# Nanobody substitutions against a bacterial DUF4440 protein

The target was a bacterial DUF4440 domain-containing protein, possibly one domain of a longer chain. Its site was a largely hydrophobic pocket between helices and strands, with polar residues around the rim.

Target sequence: MKATHTKQAIREAMDHLIDRATNFDIEALDTIYHEDFHTTLIMPDSTVQTFNKIEFKAHFAKQAEEGKTQLNTWAEWHDYHILGDSAVCVLSRKHSGMNGEEMKLLCNIELRFEDGRWQVLREQIFLRPLTEA

Starting nanobody: QVQLQESGGGLVQAGGSLRLSCAASGSIFGAILMGWYRQAPGKLRELVAAIDYGGRTRYADSVKGRFTISRDNAKNTVYLQMNSLKAEDTAVYYCNALNLAPINLVGYWGQGTQVTVSS

Predicted starting complex, target first:
Amino acid sequence: MKATHTKQAIREAMDHLIDRATNFDIEALDTIYHEDFHTTLIMPDSTVQTFNKIEFKAHFAKQAEEGKTQLNTWAEWHDYHILGDSAVCVLSRKHSGMNGEEMKLLCNIELRFEDGRWQVLREQIFLRPLTEA
Amino acid sequence: QVQLQESGGGLVQAGGSLRLSCAASGSIFGAILMGWYRQAPGKLRELVAAIDYGGRTRYADSVKGRFTISRDNAKNTVYLQMNSLKAEDTAVYYCNALNLAPINLVGYWGQGTQVTVSS
Repeated sequence: MKATHTKQAIREAMDHLIDRATNFDIEALDTIYHEDFHTTLIMPDSTVQTFNKIEFKAHFAKQAEEGKTQLNTWAEWHDYHILGDSAVCVLSRKHSGMNGEEMKLLCNIELRFEDGRWQVLREQIFLRPLTEA
Repeated sequence: QVQLQESGGGLVQAGGSLRLSCAASGSIFGAILMGWYRQAPGKLRELVAAIDYGGRTRYADSVKGRFTISRDNAKNTVYLQMNSLKAEDTAVYYCNALNLAPINLVGYWGQGTQVTVSS
């Protein structure tokens, strides 16, 4: 039996998140994101915008209602760290940038083990400077 | 389906002004970043101006002081006021918006509006 507190378990939880998120599975995402979830966007000038779980869900629920097609599934994994019931995962994702060019997005993800599963507590998403697109 | 609809383009004399509008419909709610890009024939699409949800702006050097970007978050609409227009401003102008998605961003493009500056 695999332990729940391994890098493989964190990777499986993150792969599940990416799979459900890119298909706009609102019910699954509601259980993946912790009730106290916040996401933070860090702008190129180091200013921030923060959204709580309610605000965050409103964004993707509206997209799901309108039949948004699957998001890019690509991921590149940089680091994992587990300490007790807490974990941090650093990864890159892709999105369409200027002129249709694919651009990498850097994400820092904080997870908490609670209710028998790993849940996402924080996302920190770093936006690239517009002039570097 | 998400749509960005540009309007306000057209033919204008050098030194004149135009105001572009871009209305977002569908799933674009509270776009994190909205902007204007342009593409002249035979050139790559380039950033003209961008504005974030909090109203912070950025401009390409070539338009700074002549163009002003603004947004109305309640209407999910972004504007580009273009003053002191020059022949080199002739291009198709595209609206762009970036939305938050789970561990990602989602970008949207309008279909473009032609701006032609005659001398």

All structures and outcomes here came from prediction, with nothing measured at the bench. Numbering runs sequentially along each chain, without an antibody scheme. Substitutions are always in the nanobody, and "the parent" means the best design up to that point.

## F29K, L33Y, Y53V and A101D

Phe29's backbone hydrogen-bonded to target His59, and Leu33 rested on target Leu130. Tyr53 grazed target Gln49, and Ala101 target Phe56 and Leu71. The mutant underperformed badly in silico and could not be placed reliably. A carboxylate at 101 may have been costly among hydrophobic neighbours.

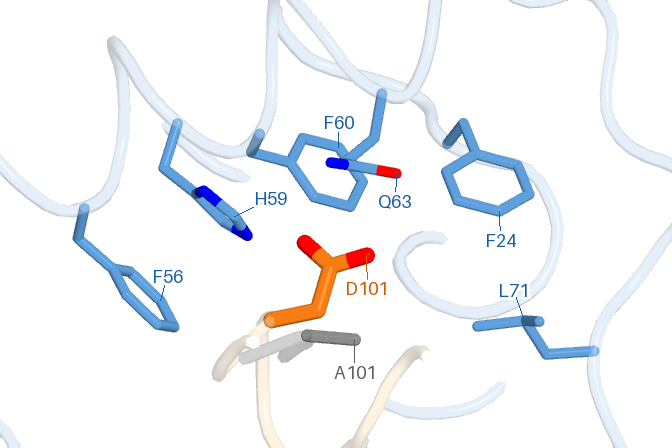
A101D (old side chain gray, new orange) is shown near target Phe56, Phe60 and Leu71 (blue). Only one of the repeated predictions is pictured each time, with dashes for its possible hydrogen bonds; the text follows the consensus of the predictions, so the two can differ.

## G26A, S27T and A50T

Ser27 contacted target Lys62, Gln63 and Glu66, while Gly26 brushed target Glu66 and Ala50 target Leu130. The prediction came out about level, so the parent stayed. Thr27 still lay against target Glu66, suggesting that these peripheral positions tolerated modest changes.

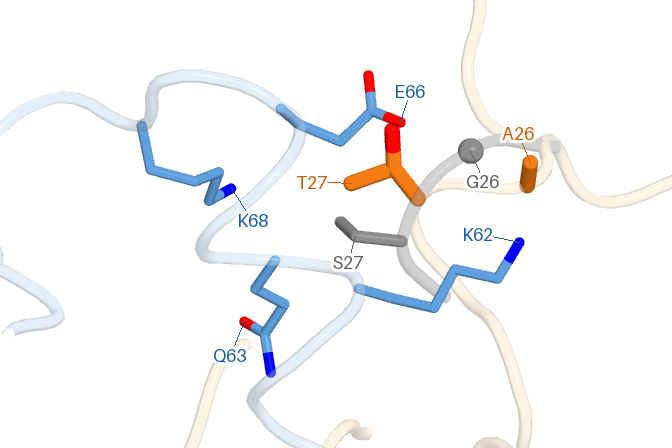
S27T and G26A are shown with target Lys62, Gln63 and Glu66.

## G26Q, I32V, L100A and I103G

Gly26 was peripheral, but Ile32 and Leu100 covered target Leu41 and Phe51. Ile103 reached target Leu17, Ile18 and Ile109. This mutant was inferior by the score, with an uncertain binding mode. Shrinking several hydrophobic side chains together probably left the site underfilled.

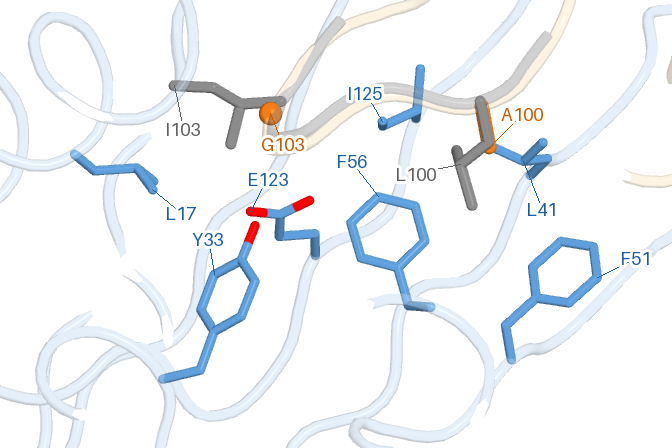
I103G and L100A are shown with target Leu17, Phe51, Phe56 and Glu123.

## L33I, D52P and A101P

Leu33 leaned on target Leu130, Asp52 skimmed target Met43 and Gln49, and Ala101 sat near target Phe56. The mutant came out behind in the prediction and had no dependable pose. Proline restricts the backbone and removes its amide hydrogen, which might have distorted CDR2 or CDR3.

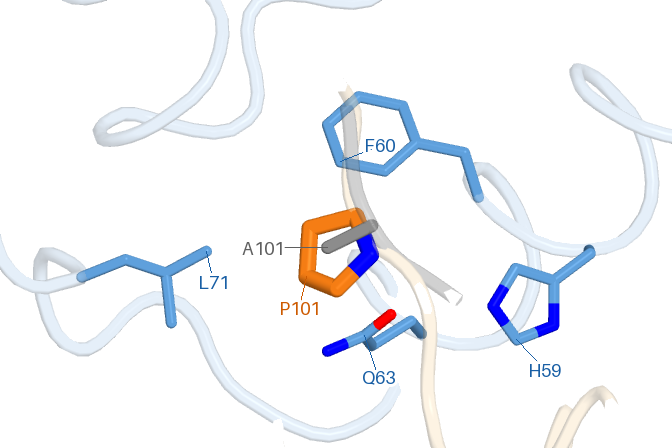
A101P is shown with target His59, Phe60 and Leu71.

## G26S, G30A, L100R and P102D

Gly26 and Gly30 made only glancing contacts. Leu100 lay against target Phe51 and Phe56, and Pro102 among target Ala21, Leu29, Tyr33, Phe56 and Phe60. These substitutions were expected to reduce affinity sharply, and no convincing complex emerged. Burying charges in that oily lining was the likeliest problem.

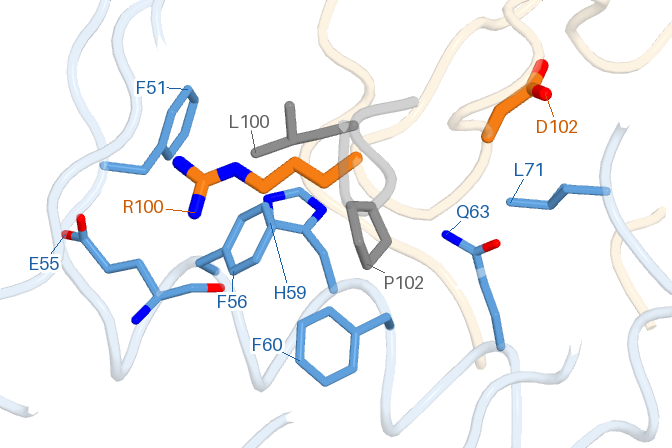
L100R and P102D, laid onto the parent's pose, are shown with target Phe51, Phe56 and Phe60.

## I32V and L105V

Ile32 in CDR1 touched target Leu41 and Phe51, and Leu105 in CDR3 touched target His95, Leu105 and Leu127. The mutant outperformed the parent in silico and replaced it. Val32 kept its packing, Val105 kept most of its own, and the backbones of Val32 and Tyr53 gained hydrogen bonds to target Gln49. Slightly smaller side chains may have let the loops seat closer.

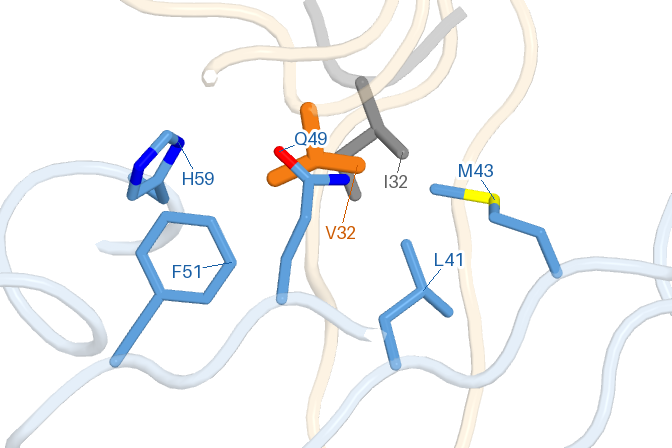
I32V is shown with target Leu41, Gln49 and Phe51.

## G26L, Y53T, N96R and P102Y

Gly26 and Asn96 scarcely met the target. Tyr53's backbone bonded to target Gln49, and Pro102 nestled against target Ala21, Phe56 and Phe60. The prediction put this mutant behind. The pose shifted, Thr53 lost the bond, and Tyr102 no longer touched target Ala21, perhaps because its ring was too bulky for the pocket.

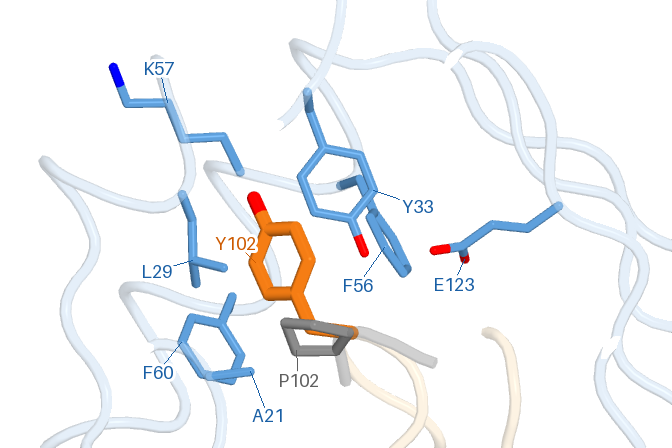
P102Y is shown with target Ala21, Tyr33, Phe56 and Phe60.

## G30T and Y53M

Gly30 lightly touched target His59, and Tyr53 had its backbone bond to target Gln49. The pair was expected to enhance affinity and was carried forward. Thr30's backbone bonded to target His59, Met53 packed against target Phe51 and His59, and Ile28 took over rim contacts from Ser27. Closer engagement around target His59 plausibly helped.

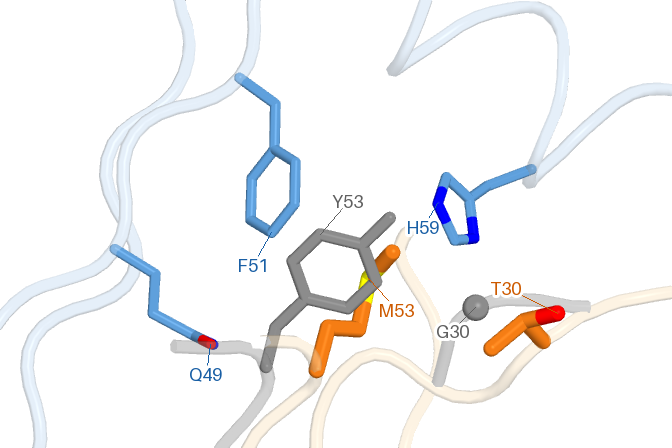
Y53M and G30T are shown with target Gln49, Phe51 and His59.

## I28H and V105L

Ile28 lay along target Lys62, Glu65 and Glu66, and Val105 against target His95, Leu105 and Leu127. The mutant underperformed in silico. His28 gave up nearly all that helix contact, while the nanobody's Leu105 traded target Leu127 for Leu41. Either change could have been responsible.

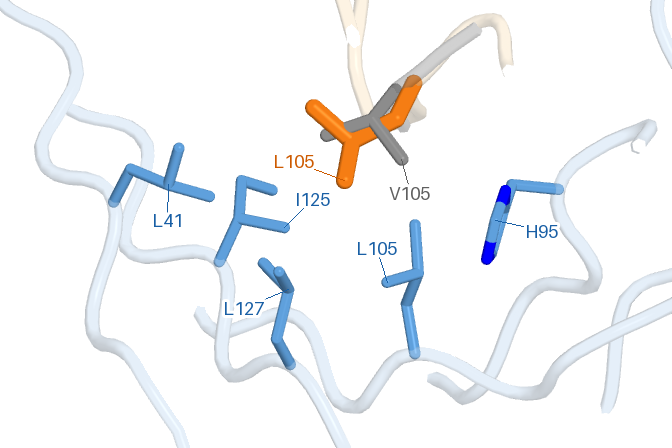
V105L is shown with target Leu41, His95 and Leu127.

## G54D, I103A and G107A

Gly54 had no stable contact, and Gly107 brushed target His95 and Ser96. Ile103 packed against target Met14, Leu17, Ile18 and Ile109, with its backbone bonded to target Arg93 and Glu123. Superior by the score, this mutant became the parent. Ala103 shed the packing but kept the bonds, while Pro102 reached target Leu17 and Asn104 target Arg93. The trimmed loop tip may have settled more snugly, though the other substitutions could have contributed.

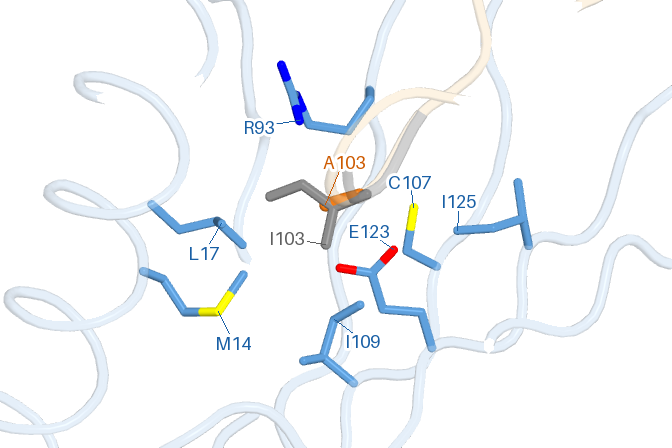
I103A is shown with target Leu17, Arg93, Ile109 and Glu123.

## T30W and P102L

Thr30's backbone bonded to target His59, and Pro102 filled the space between target Leu17, Leu29, Phe56 and Phe60. This mutant came out far behind in the prediction. Trp30 hardly touched target His59, Leu102 lost target Phe56 and Phe60, and Ala103 lost its bond to target Arg93. Proline's shape probably mattered beyond its hydrophobicity.

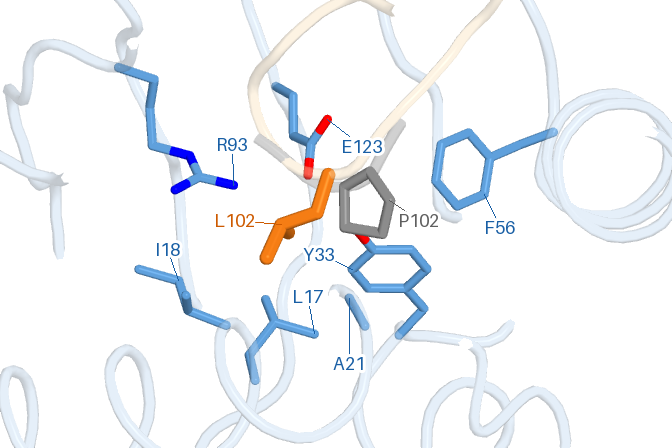
P102L is shown with target Leu17, Tyr33, Phe56 and Arg93.

## F29S, M53Y and A103L

Phe29 rested on target Glu66, Met53 on target Phe51 and His59, and Ala103 held the backbone bonds to target Arg93 and Glu123. The combination was expected to reduce affinity. Leu103 restored the deep packing, but Pro102 lost target Leu17 and Asn104 lost target Arg93. Extra bulk may have nudged its neighbours out of place.

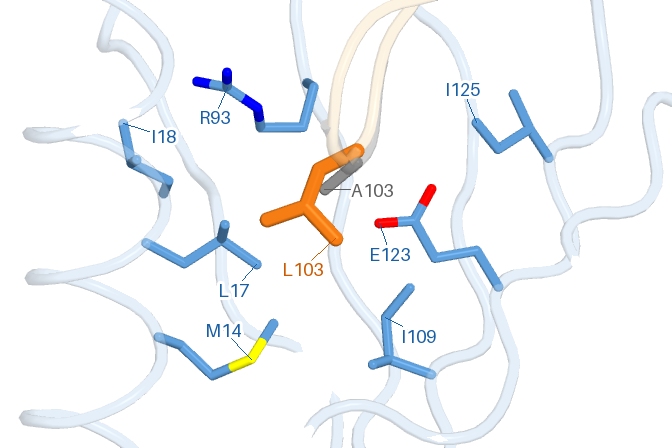
A103L is shown with target Met14, Leu17, Arg93 and Glu123.

## L98S, N99T and A103G

Leu98 contacted target Leu130, Asn99 hydrogen-bonded to target His59, and Ala103 anchored the CDR3 tip. The mutant was much inferior by the score. Ser98 lost contact, Thr99 lay against target Gln63 instead, and Gly103 no longer bonded to target Arg93. Lost packing and a floppier loop were both plausible causes.

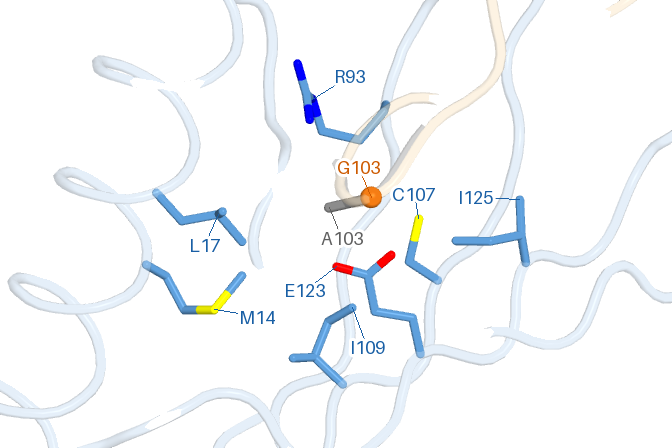
A103G is shown with target Arg93, Cys107 and Glu123.

## F29S, M34L, M53Y and L98M

Phe29 touched target Glu66, Met53 target Phe51 and His59, and Leu98 target Leu130. Met34 had no lasting contact. The mutant came out ahead in the prediction and took over as parent. The nanobody's Met98 spanned target Leu127 and Leu130, and Tyr53 added a backbone bond to target Gln49 while keeping its predecessor's packing. Ser29 made little contact. F29S and M53Y had also appeared alongside A103L, so that earlier loss may have come from A103L, or this gain from M34L and L98M.

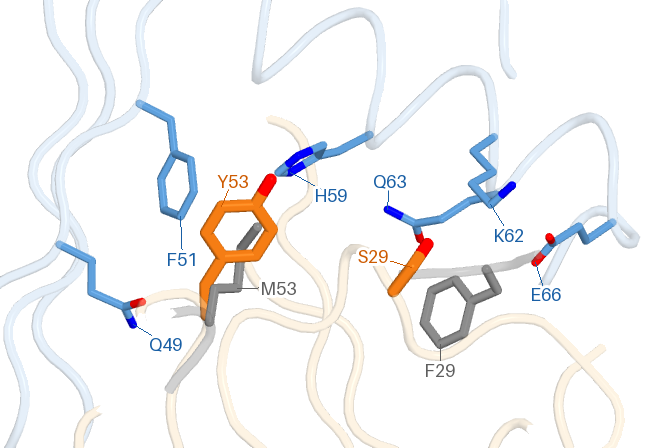
M53Y and F29S are shown with target Gln49, Phe51, His59 and Glu66.

## V32T and Y53H

Val32 and Tyr53 both packed on target Phe51 and bonded through their backbones to target Gln49. A large reduction in affinity was expected for this mutant. Thr32 disengaged and His53 only grazed target His59. Despite their similar shapes, the more polar replacements apparently suited this hydrophobic patch poorly.

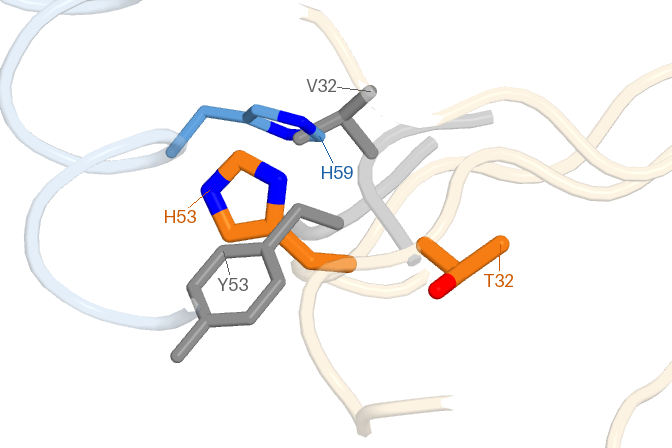
Y53H and V32T are shown with target His59, with the parent laid onto the new pose.

## V32L, Y53T, R58T and A107S

Val32 and Tyr53 gripped target Gln49 and Phe51, Arg58 formed a salt bridge with target Asp45, and Ala107 skimmed target His95. In silico, the mutant underperformed by a wide margin. Leu32 still packed, but the bonds to target Gln49 and the salt bridge vanished. A new hydrogen bond from Ser107 to target His95 seemingly could not compensate.

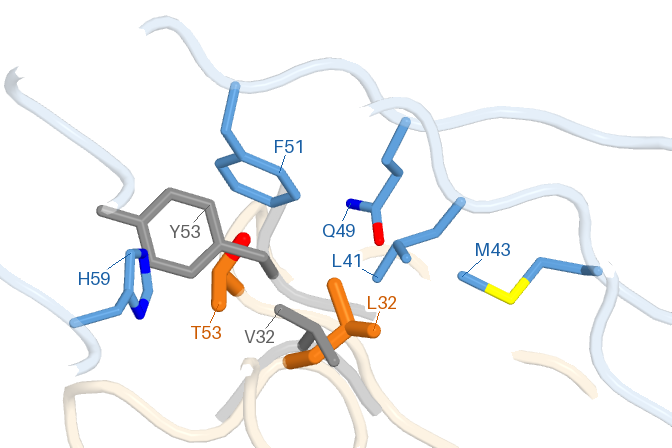
V32L and Y53T are shown with target Leu41, Gln49 and Phe51.

## S27Y and V105I

Ser27 touched target Lys62 and Glu66, and Val105 sat against target His95, Leu105 and Leu127. The mutant was inferior by the score. Tyr27 bonded to the backbone of target Glu66 and Gly67, while Ile105 lost target Leu105. The contacts offered no clear explanation.

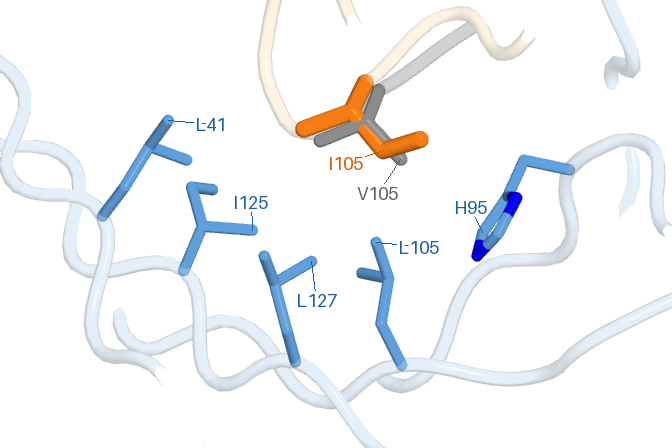
V105I is shown with target His95, Leu105 and Leu127.

## What the predictions favored

The best design was the parent that emerged from F29S, M34L, M53Y and L98M. It also carried G30T, I32V, G54D, I103A, L105V and G107A, and it far outperformed the start in silico, with a confidently modelled interface.

Final nanobody: QVQLQESGGGLVQAGGSLRLSCAASGSISTAVLLGWYRQAPGKLRELVAAIDYDGRTRYADSVKGRFTISRDNAKNTVYLQMNSLKAEDTAVYYCNAMNLAPANVVAYWGQGTQVTVSS

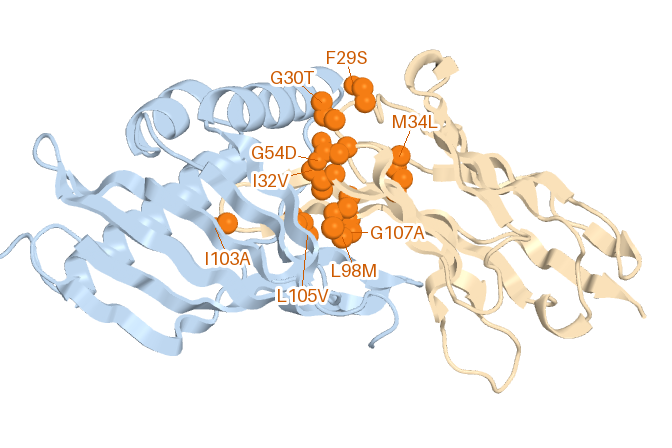
The final complex shows the target in pale blue, the nanobody in pale orange and the side chains that differ from the start as orange spheres.

Substitutions always came in groups, so preferences at single positions remained inferences. In CDR3, the predictions favored hydrophobic Leu100 against target Phe51 and Phe56, compact Pro102 in the pocket, and small Ala103 with its backbone bonded to target Arg93 and Glu123. The nanobody's Met98 and Val105 supplied nonpolar cover for target Leu127.

Outside CDR3, they favored Val32 on target Leu41 and Phe51, and tyrosine or methionine at 53 against target Phe51 and His59. Backbone bonds to target Gln49 and Arg58's salt bridge to target Asp45 secured the modelled rim.

They disfavored charges at 100 to 102, replacing Pro102, glycine or added bulk at 103, residues larger than valine at 105, and threonine at 32 or threonine or histidine at 53.